# An antibody Fv against a molybdopterin synthase sulfur carrier subunit

The target is the molybdopterin synthase sulfur carrier subunit of a Hadesarchaea archaeon.

Target sequence: MNLFRSLSQNTVMPRVRVKPGLLLTEKIGEVEIEGNTVGEILGEFERRFSRELEELELLEKGKLPPSFILLLNGRNVKLLEGERTRVKEGDLLMILPPAAGG

Starting antibody: VH: QVQLVQSGAEVAKPGTSVKLSCKASGYSLSRAFIQWVKQRPGQGLEWIGTILFAAGVAGYAQKFQGKATLTADKSSKTVYMHLSSLASEDSAVYYCARVDGYDDYGMLYWGQGTSVTVSS VL: DIVMTQSHLSMSTSLGDPVSITCKASQDVAGILAWYQQKPGQSPRRLIYSASNRDIGVPDRFTGSGAGTDFTFTISSVQAEDLAVYYCQQVLELPMTFGGGTKLEIK

Predicted structure:
């Protein structure tokens, strides 16, 4: 009768479309990243594309500065739960440099 | 104080080219986006393109593809706009401006503008 | 390209009166919109970013509001020095298009 415990450990994470905006697309195209929160998606994006982001000189201590604008399905995540905001399969996260009105 | 100082007025013949400059004084231009904007006499603002200063990566409005080329020189803190194949419709004031809000202490000033006159 | 439309080419008002200038985007710009003031013979100056945030040093009489495709720039009590052309610009995507401008005239 322990089959339920084995099934309850399913960890399939949402796949989120991550679209870097403005001039970031010159180095980084739209990608899919798995994660449960905006913060997890952002962290994986920063890790995966750290070389490209360093070439653009956009990172501070390996992270995009807080002035970057994150739009989840067109809504600024600051109006939601910030990086703790949960994501769903097929969500669109746009990452905009501060040129977008910071 | 951060300022964007643009090069002086240009008078050019049709079919020639000009290279305009936009020099920053003040703090670092890392992560800075510099836009270029055209304004013909008595008309509105028209976006030409923008350049990410540190990486030298630029993007343009379709109308200005092949007309304008943006470059950056990190050592002199200068952005350049090259205008090719000049025609009368290129006669305008050209502004550079920092568009990003990253530096909350910096004022997002526009340069003073450079007048380009294309005359036969 | 996202088209930014300012339906009024000019508006006339009296000193001390409120005025509102509108800007409509051809598609949702997610509030990534700036307002600029250009006084006669001068370079433009950004007043508002992200639809509603005043830049440093911008007087409280200038406000921005709106979301989606419809944006409003308001001067609560017009001063003589507010004689200018006002432009909106979307900064969500390239090309970062401007509206056509609205000239504020003071009676």

Every structure and outcome here is a computer prediction, with nothing measured in the lab.

## The heavy-chain loops and the edge of CDR-L3

The first variant changes H:alanine 54 to phenylalanine, H:aspartate 100 to serine and L:leucine 92 to threonine. (H: and L: mark the antibody chains, each numbered sequentially; target residues have no prefix.) H:Ala54 lies against Glu57, H:Asp100 grazes Pro98, and L:Leu92 rests on Met94. The mutations are predicted to compromise affinity severely, so the starting design remains the baseline. No reliable pose emerges to show why.

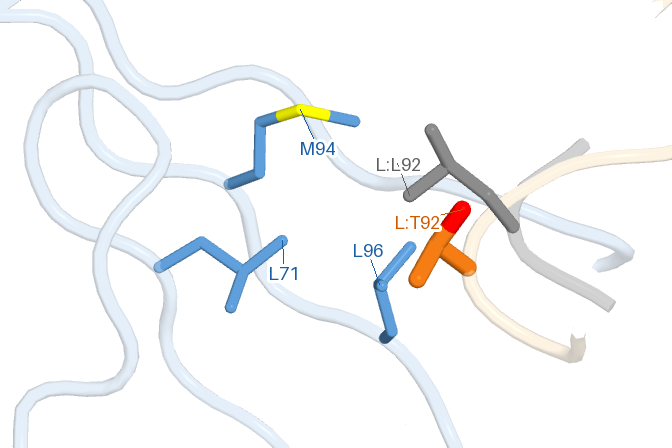
L:Leu92 to threonine near Leu71, Met94 and Leu96, with the old side chain gray, the new one orange and the target blue. These views use one predicted model apiece and draw its polar contacts as dashes; some don't hold up in repeat predictions, and the text doesn't count them.

Next come H:alanine 54 to lysine, H:tyrosine 102 to valine and L:serine 50 to threonine. Beyond the H:Ala54 contact with Glu57, H:Tyr102 hydrogen-bonds to Glu60 and leans on Pro65 and Ser67, while L:Ser50 skims the terminal Gly101 and Gly102. The variant is predicted to bind much worse. H:Lys54 forms a salt bridge with Glu57, but H:Val102 only brushes Ser67, and L:Thr50 changes little. A new charge pair evidently does not guarantee a better interface.

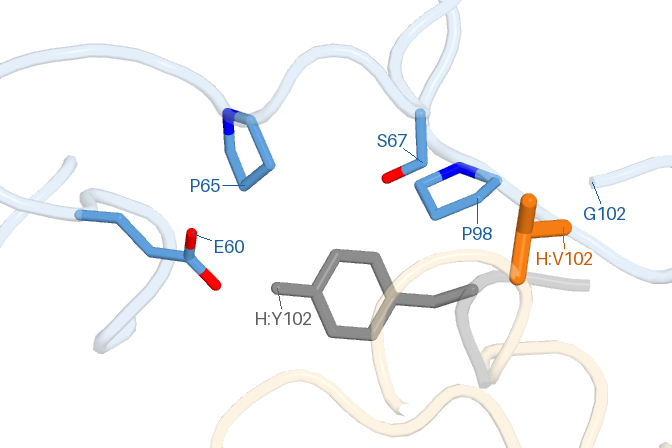
H:Tyr102 to valine, with Glu60, Pro65 and Ser67.

In CDR-L3, L:leucine 92 to phenylalanine accompanies L:leucine 94 to glutamate. The first leucine covers Met94, the second Leu22 and Leu23. The model expects binding to fall. L:Phe92 leaves Met94 and scarcely reaches Leu96, while L:Glu94 keeps only Leu22. Despite a few gains elsewhere, H:Thr50 also loses Leu23, so poorer coverage of these greasy residues may be the cost.

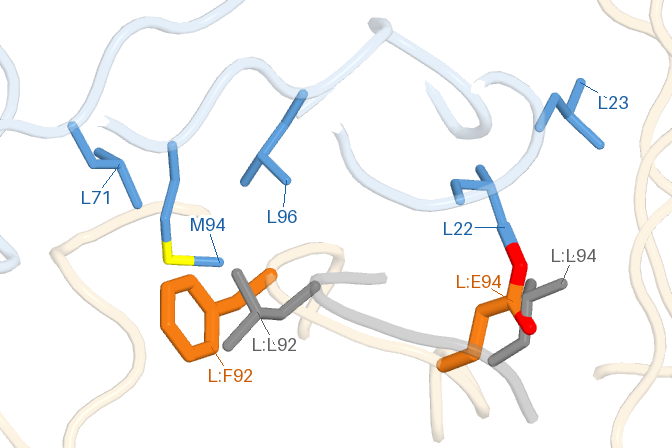
L:Leu92 to phenylalanine and L:Leu94 to glutamate, beside Leu22, Leu23, Met94 and Leu96.

L:leucine 92 to phenylalanine returns with H:glycine 59 to alanine and H:tyrosine 102 to phenylalanine. H:Gly59 sits at the fringe of Leu23, L:Leu92 on Met94, and H:Tyr102 against Glu60, Pro65 and Ser67. The predicted annotation is strongly affinity-reducing. H:Ala59 remains marginal and L:Phe92 keeps Met94, but H:Phe102 has no lasting contact. The missing hydroxyl may have held that ring in place.

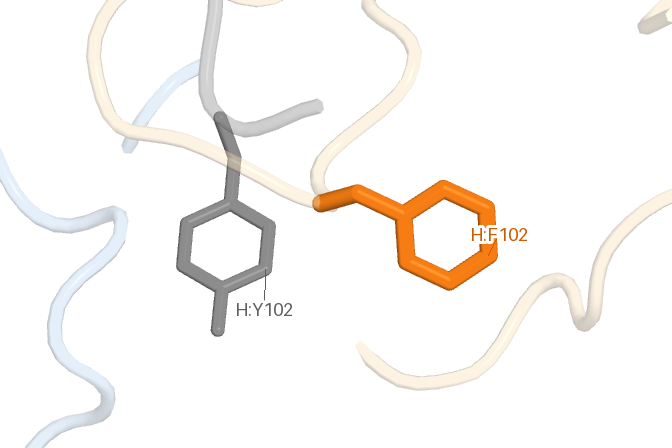
H:Tyr102 to phenylalanine, with the old binder overlaid on the new pose and no target residue near enough to draw.

In CDR-H2, H:threonine 50 to asparagine and H:leucine 52 to valine alter residues that touch Leu23 and the Leu56–Leu58 pair, respectively. If the binder takes on both, its engagement will likely be badly impaired. The pose is too uncertain to interpret, though a more polar residue and a shorter one plausibly suit these leucines poorly.

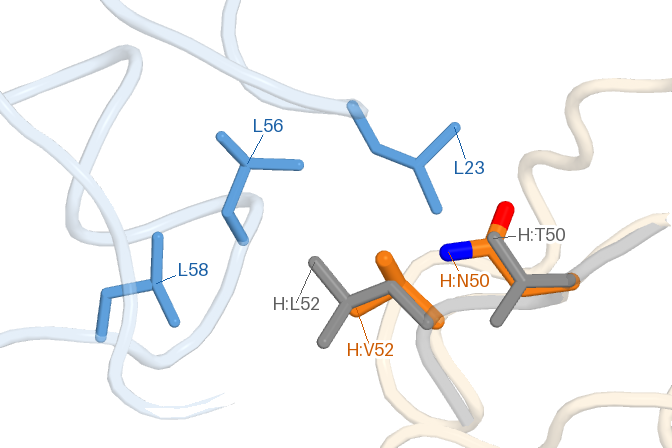
H:Thr50 to asparagine and H:Leu52 to valine, overlaid on the earlier pose beside Leu23, Leu56 and Leu58.

## The flanking loops and the target's tail

H:arginine 31 to glutamine is paired with L:valine 91 to serine. The CDR-H1 arginine lies along Leu58 and Pro65, and the valine meets Ala100 in the target's C-terminal tail. The mutations are predicted to weaken affinity sharply. L:Ser91 gains a hydrogen bond to the Gly101 backbone, but H:Gln31 keeps only Pro65 and L:Leu94 slips off Leu23. The lost hydrophobic contacts may outweigh the new bond.

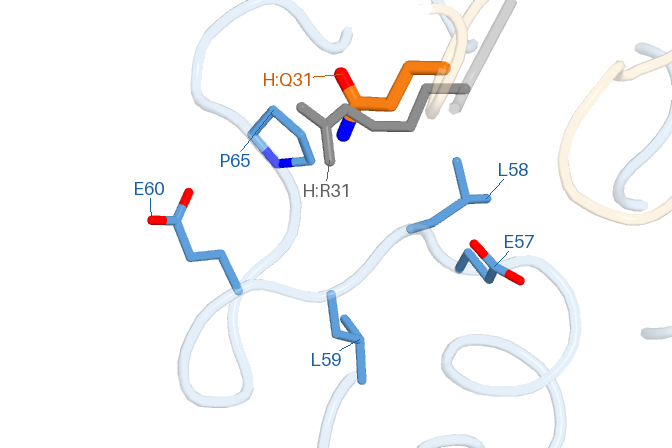
H:Arg31 to glutamine, near Leu58, Glu60 and Pro65.

Within CDR-H3, H:tyrosine 102 to asparagine joins H:glycine 106 to isoleucine. The tyrosine engages Glu60, Pro65 and Ser67, while the glycine has no stable partner. This variant is predicted to bind better and becomes the baseline. H:Asn102 only grazes Ser67, and H:Ile106 makes no consistent contact, so the contacts do not explain the gain. They do show that the tyrosine's interactions are dispensable in this combination.

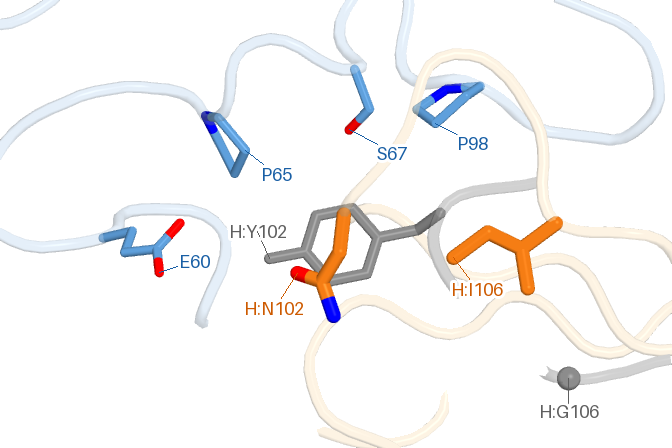
H:Tyr102 to asparagine and H:Gly106 to isoleucine, with Glu60, Pro65, Ser67 and Pro98.

The next variant carries H:alanine 55 to serine, H:valine 57 to leucine and L:valine 91 to serine. Both heavy-chain residues touch Leu56, H:Val57 also meets Glu26, and L:Val91 rests on Ala100. The model expects binding to rise, and all three mutations enter the baseline. H:Ser55 stays on Leu56, the longer H:Leu57 spans Leu23, Lys27 and Leu56, and L:Ser91 again bonds to the Gly101 backbone. H:Asp103 also picks up Pro66 and Lys78. Wider hydrophobic coverage and a bond to the tail probably help, though the credit cannot be divided.

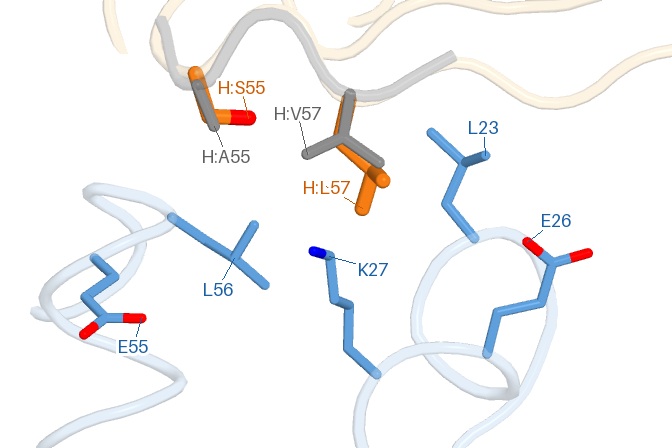
H:Val57 to leucine and H:Ala55 to serine, facing Leu23, Glu26, Lys27 and Leu56.

H:phenylalanine 33 to tyrosine and H:serine 55 to threonine each add a small group. The CDR-H1 ring nestles among Leu23, Pro97 and Pro98, and the serine adjoins Leu56. The predicted annotation is heavily affinity-reducing. Yet H:Tyr33 adds Ala99, H:Thr55 adds Glu57, and H:Asp104 forms a salt bridge with Lys78. These gains leave the result unexplained, although burying a hydroxyl among nonpolar residues could be costly.

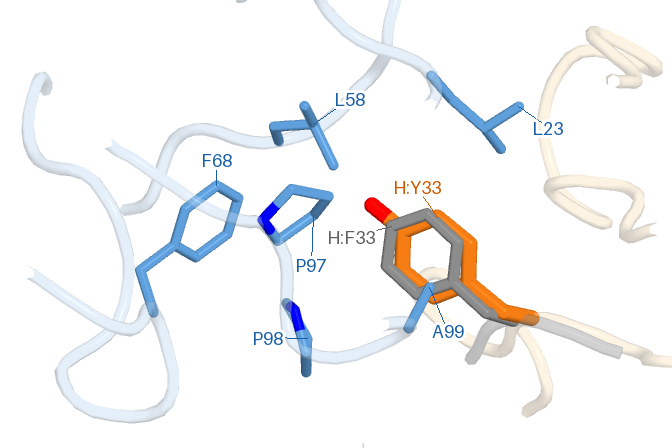
H:Phe33 to tyrosine, among Leu23, Pro97, Pro98 and Ala99.

H:glycine 101 to tyrosine comes with L:isoleucine 32 to alanine. The glycine barely reaches Ser67, whereas the CDR-L1 isoleucine now covers Leu71, Gly101 and Gly102. With these mutations, engagement will likely be greatly impaired. H:Tyr101 finds Pro65, Phe68 and Pro98, but L:Ala32 loses Leu71 and only skims the tail, and H:Asp103 loses its bond to Lys78. The alanine may leave a gap, or the new ring may distort CDR-H3.

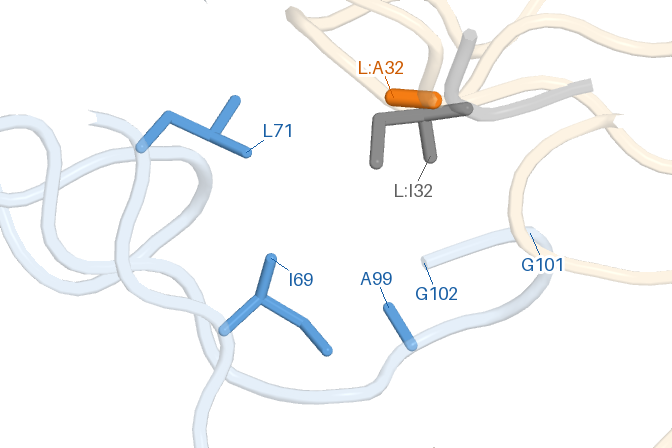
L:Ile32 to alanine, beside Leu71, Gly101 and Gly102.

L:tyrosine 49 to arginine alters a framework residue lightly touching Ala100 through Gly102, and L:leucine 94 to glutamate revisits the contact with Leu22 and Leu23. The mutations are predicted to spare affinity, and the baseline stands. L:Arg49 hydrogen-bonds to the Gly102 backbone, L:Glu94 again keeps only Leu22, and H:Leu52 regains Leu56. Gains and losses may cancel, or this baseline may simply tolerate the glutamate.

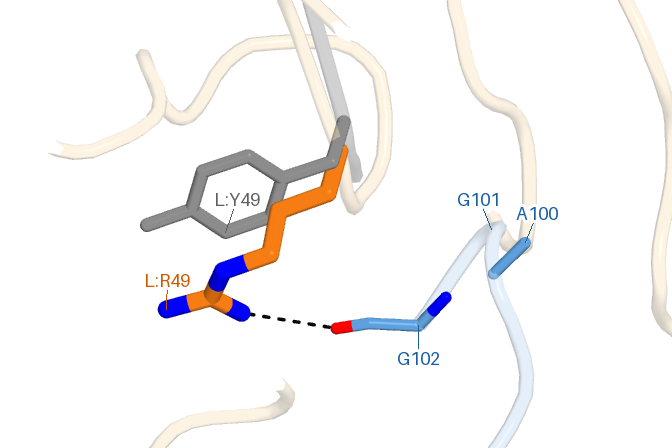
L:Tyr49 to arginine, next to Ala100, Gly101 and Gly102.

## Around Leu23 and Leu56

H:leucine 52 to threonine and L:serine 91 to leucine replace a contact with Leu58 and the hydrogen bond to Gly101, respectively. The variant is predicted to bind far worse. H:Thr52 shifts to Leu23, and L:Leu91 only brushes Leu22, Ala99 and Ala100. H:Phe33 and H:Val99 both lose Pro98. Leucine cannot supply the serine's bond and threonine seems too short for Leu58, so either could be responsible.

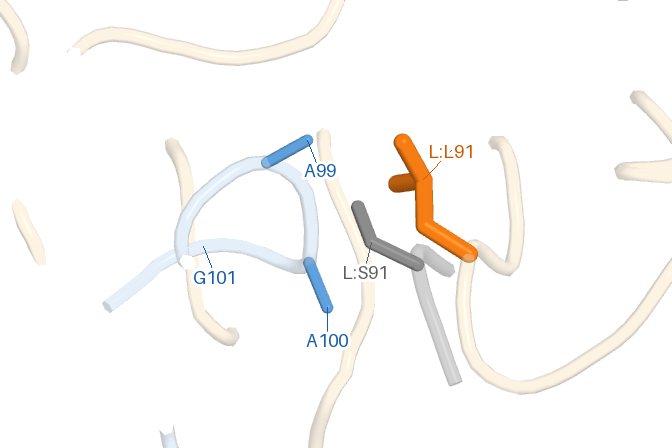
L:Ser91 to leucine, beside Ala99, Ala100 and Gly101.

Next are H:leucine 57 to glutamine, H:asparagine 102 to threonine and L:leucine 94 to methionine. H:Leu57 spans Leu23, Lys27 and Leu56, H:Asn102 grazes Pro66 and Ser67, and L:Leu94 covers Leu22 and Leu23. The model expects binding to fall steeply. L:Met94 keeps both partners and H:Thr102 stays peripheral. H:Gln57 bonds to the Leu23 backbone and meets Glu26 but leaves Lys27 and Leu56, suggesting that a polar bond is a poor trade for hydrophobic coverage here.

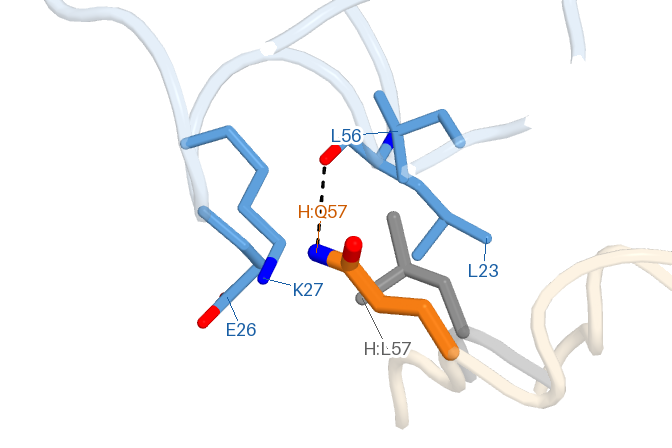
H:Leu57 to glutamine, with Leu23, Glu26, Lys27 and Leu56.

H:serine 55 to asparagine, H:leucine 57 to isoleucine and L:serine 50 to threonine are tested together. The heavy-chain pair both touch Leu56, with H:Leu57 extending to Leu23 and Lys27, and L:Ser50 now hydrogen-bonds to the Gly101 and Gly102 backbone. The predicted annotation is strongly affinity-reducing. H:Asn55 and H:Ile57 make only glancing contacts, and L:Thr50 disengages. Shape probably matters as much as chemistry, since isoleucine and threonine both branch close to the backbone.

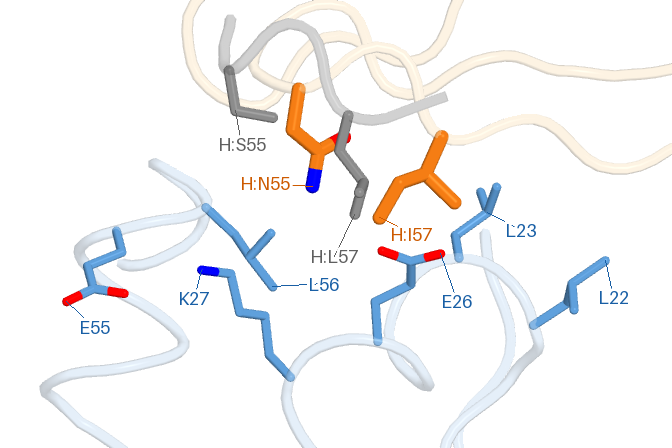
H:Leu57 to isoleucine and H:Ser55 to asparagine, near Leu23, Glu26, Lys27 and Leu56.

## The CDR3 loops and the light-chain face

H:aspartate 103 to serine and L:glutamate 93 to serine remove two negative charges. The aspartate touches Pro66 and makes a backbone hydrogen bond with Lys78, while the glutamate skims Leu22. If the binder takes on both, its engagement will likely be preserved, and the baseline is unchanged. The serines reproduce those contacts, suggesting that neither charge contributes much.

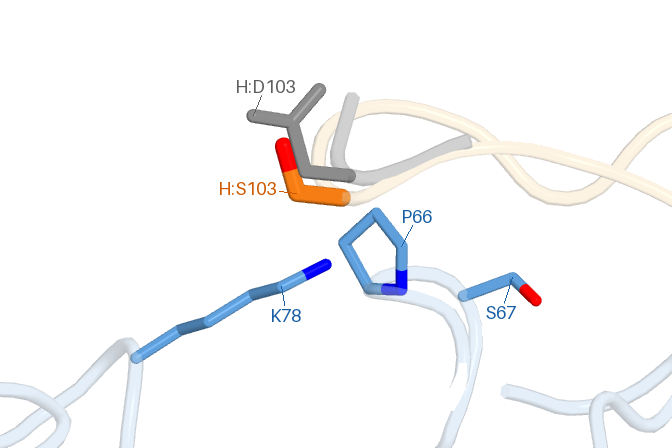
H:Asp103 to serine, beside Pro66, Ser67 and Lys78.

H:leucine 108 to arginine changes a residue at the margin of Ala100, and L:leucine 94 to alanine trims the one covering Leu22 and Leu23. The mutations are predicted to compromise affinity greatly. Neither new residue holds a contact, H:Thr50 loses Leu23, and H:Phe33 moves onto Leu58 and Phe68. Alanine may be too short to reach Leu22, which glutamate and methionine both do, though the arginine could also be disruptive.

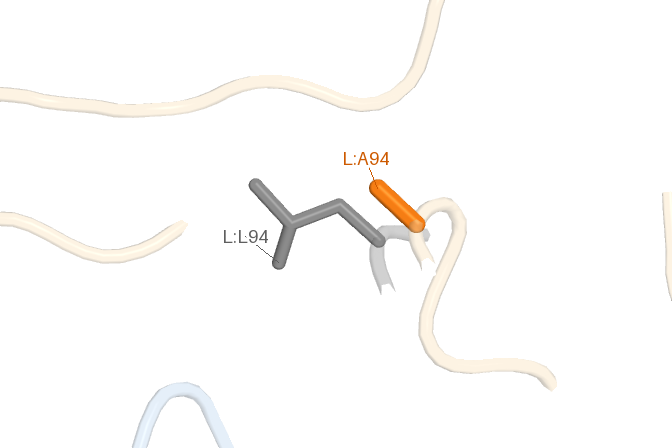
L:Leu94 to alanine, with the old binder overlaid on the new pose and no target residue within drawing range.

H:serine 30 to threonine is combined with H:aspartate 103 to glycine. The serine lightly touches Glu57, and the aspartate engages Pro66 and Lys78. The variant is predicted to bind better and becomes the baseline. H:Thr30 stays marginal, while H:Gly103 forms a main-chain hydrogen bond with Ser67. H:Asp104 takes over Pro66, H:Ile106 gains Ala99, and H:Leu52 recovers Leu56. Glycine's flexibility may let CDR-H3 settle closer, although its effect is not isolated.

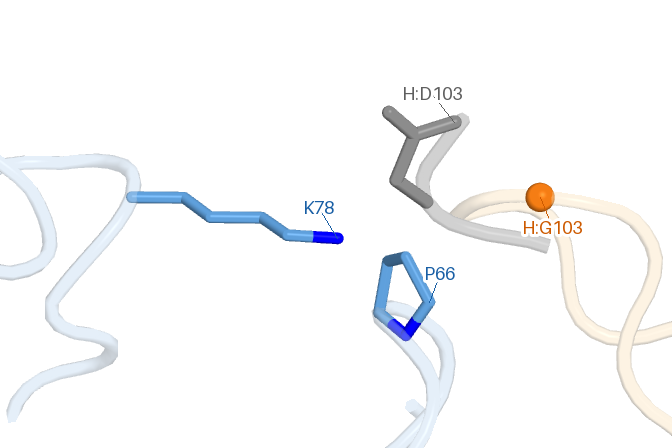
H:Asp103 to glycine, with Pro66 and Lys78.

L:leucine 33 to arginine accompanies L:tyrosine 49 to isoleucine. The leucine's backbone hydrogen-bonds to that of Gly101, and the tyrosine borders Ala100 through Gly102. The model expects binding to fall sharply. The bond disappears, both new residues barely reach the tail, and H:Ile106 and L:Ile32 lose tail contacts too. Position 33 usually points into the light-chain core, so a charge there may deform the surface that holds the tail.

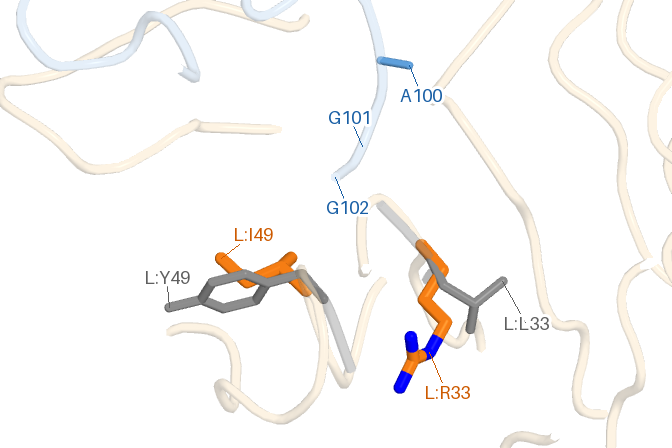
L:Leu33 to arginine and L:Tyr49 to isoleucine, near Ala100, Gly101 and Gly102.

## What the target wants from a binder

The best design is predicted to bind far better than the start, with a confidently modelled interface. It carries H:Thr30, H:Ser55, H:Leu57, H:Asn102, H:Gly103, H:Ile106 and L:Ser91.

Final antibody: VH: QVQLVQSGAEVAKPGTSVKLSCKASGYSLTRAFIQWVKQRPGQGLEWIGTILFASGLAGYAQKFQGKATLTADKSSKTVYMHLSSLASEDSAVYYCARVDGNGDYIMLYWGQGTSVTVSS VL: DIVMTQSHLSMSTSLGDPVSITCKASQDVAGILAWYQQKPGQSPRRLIYSASNRDIGVPDRFTGSGAGTDFTFTISSVQAEDLAVYYCQQSLELPMTFGGGTKLEIK

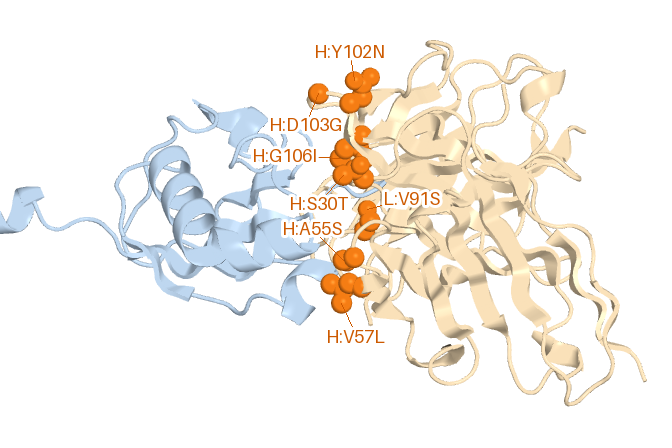
The final complex, with the target pale blue, the binder pale orange and side chains that differ from the start as orange spheres.

The predictions favor well-fitted, largely nonpolar coverage of the target's leucines. H:Phe33, H:Thr50 and H:Leu57 surround Leu23, H:Leu52 covers Leu56 and Leu58, and L:Leu94 and L:Met96 meet Leu22. At the edges, they favor small residues at H:54 and H:55, the long H:Arg31 along Leu58, and L:Leu92 on Met94. H:Lys74 keeps its salt bridge with Glu57 in the final model.

The glycine-tipped tail offers mainly backbone, and the favored design bonds to it through L:Leu33, L:Arg46 and the small serines L:Ser50 and L:Ser91. L:Ile32, H:Val99 and H:Ile106 supply hydrophobic walls, while a flexible H:Gly103 pairs with Ser67.

Most mutations come in groups, so individual preferences remain inferences. Still, the predictions argue against shortening H:Leu52, L:Ile32 or L:Leu94, adding a hydroxyl to H:Phe33, swapping H:Leu57 for glutamine or isoleucine, enlarging the tail-binding serines, or placing a charge at L:33. They also discourage chasing an extra salt bridge or hydrogen bond at the expense of the existing fit.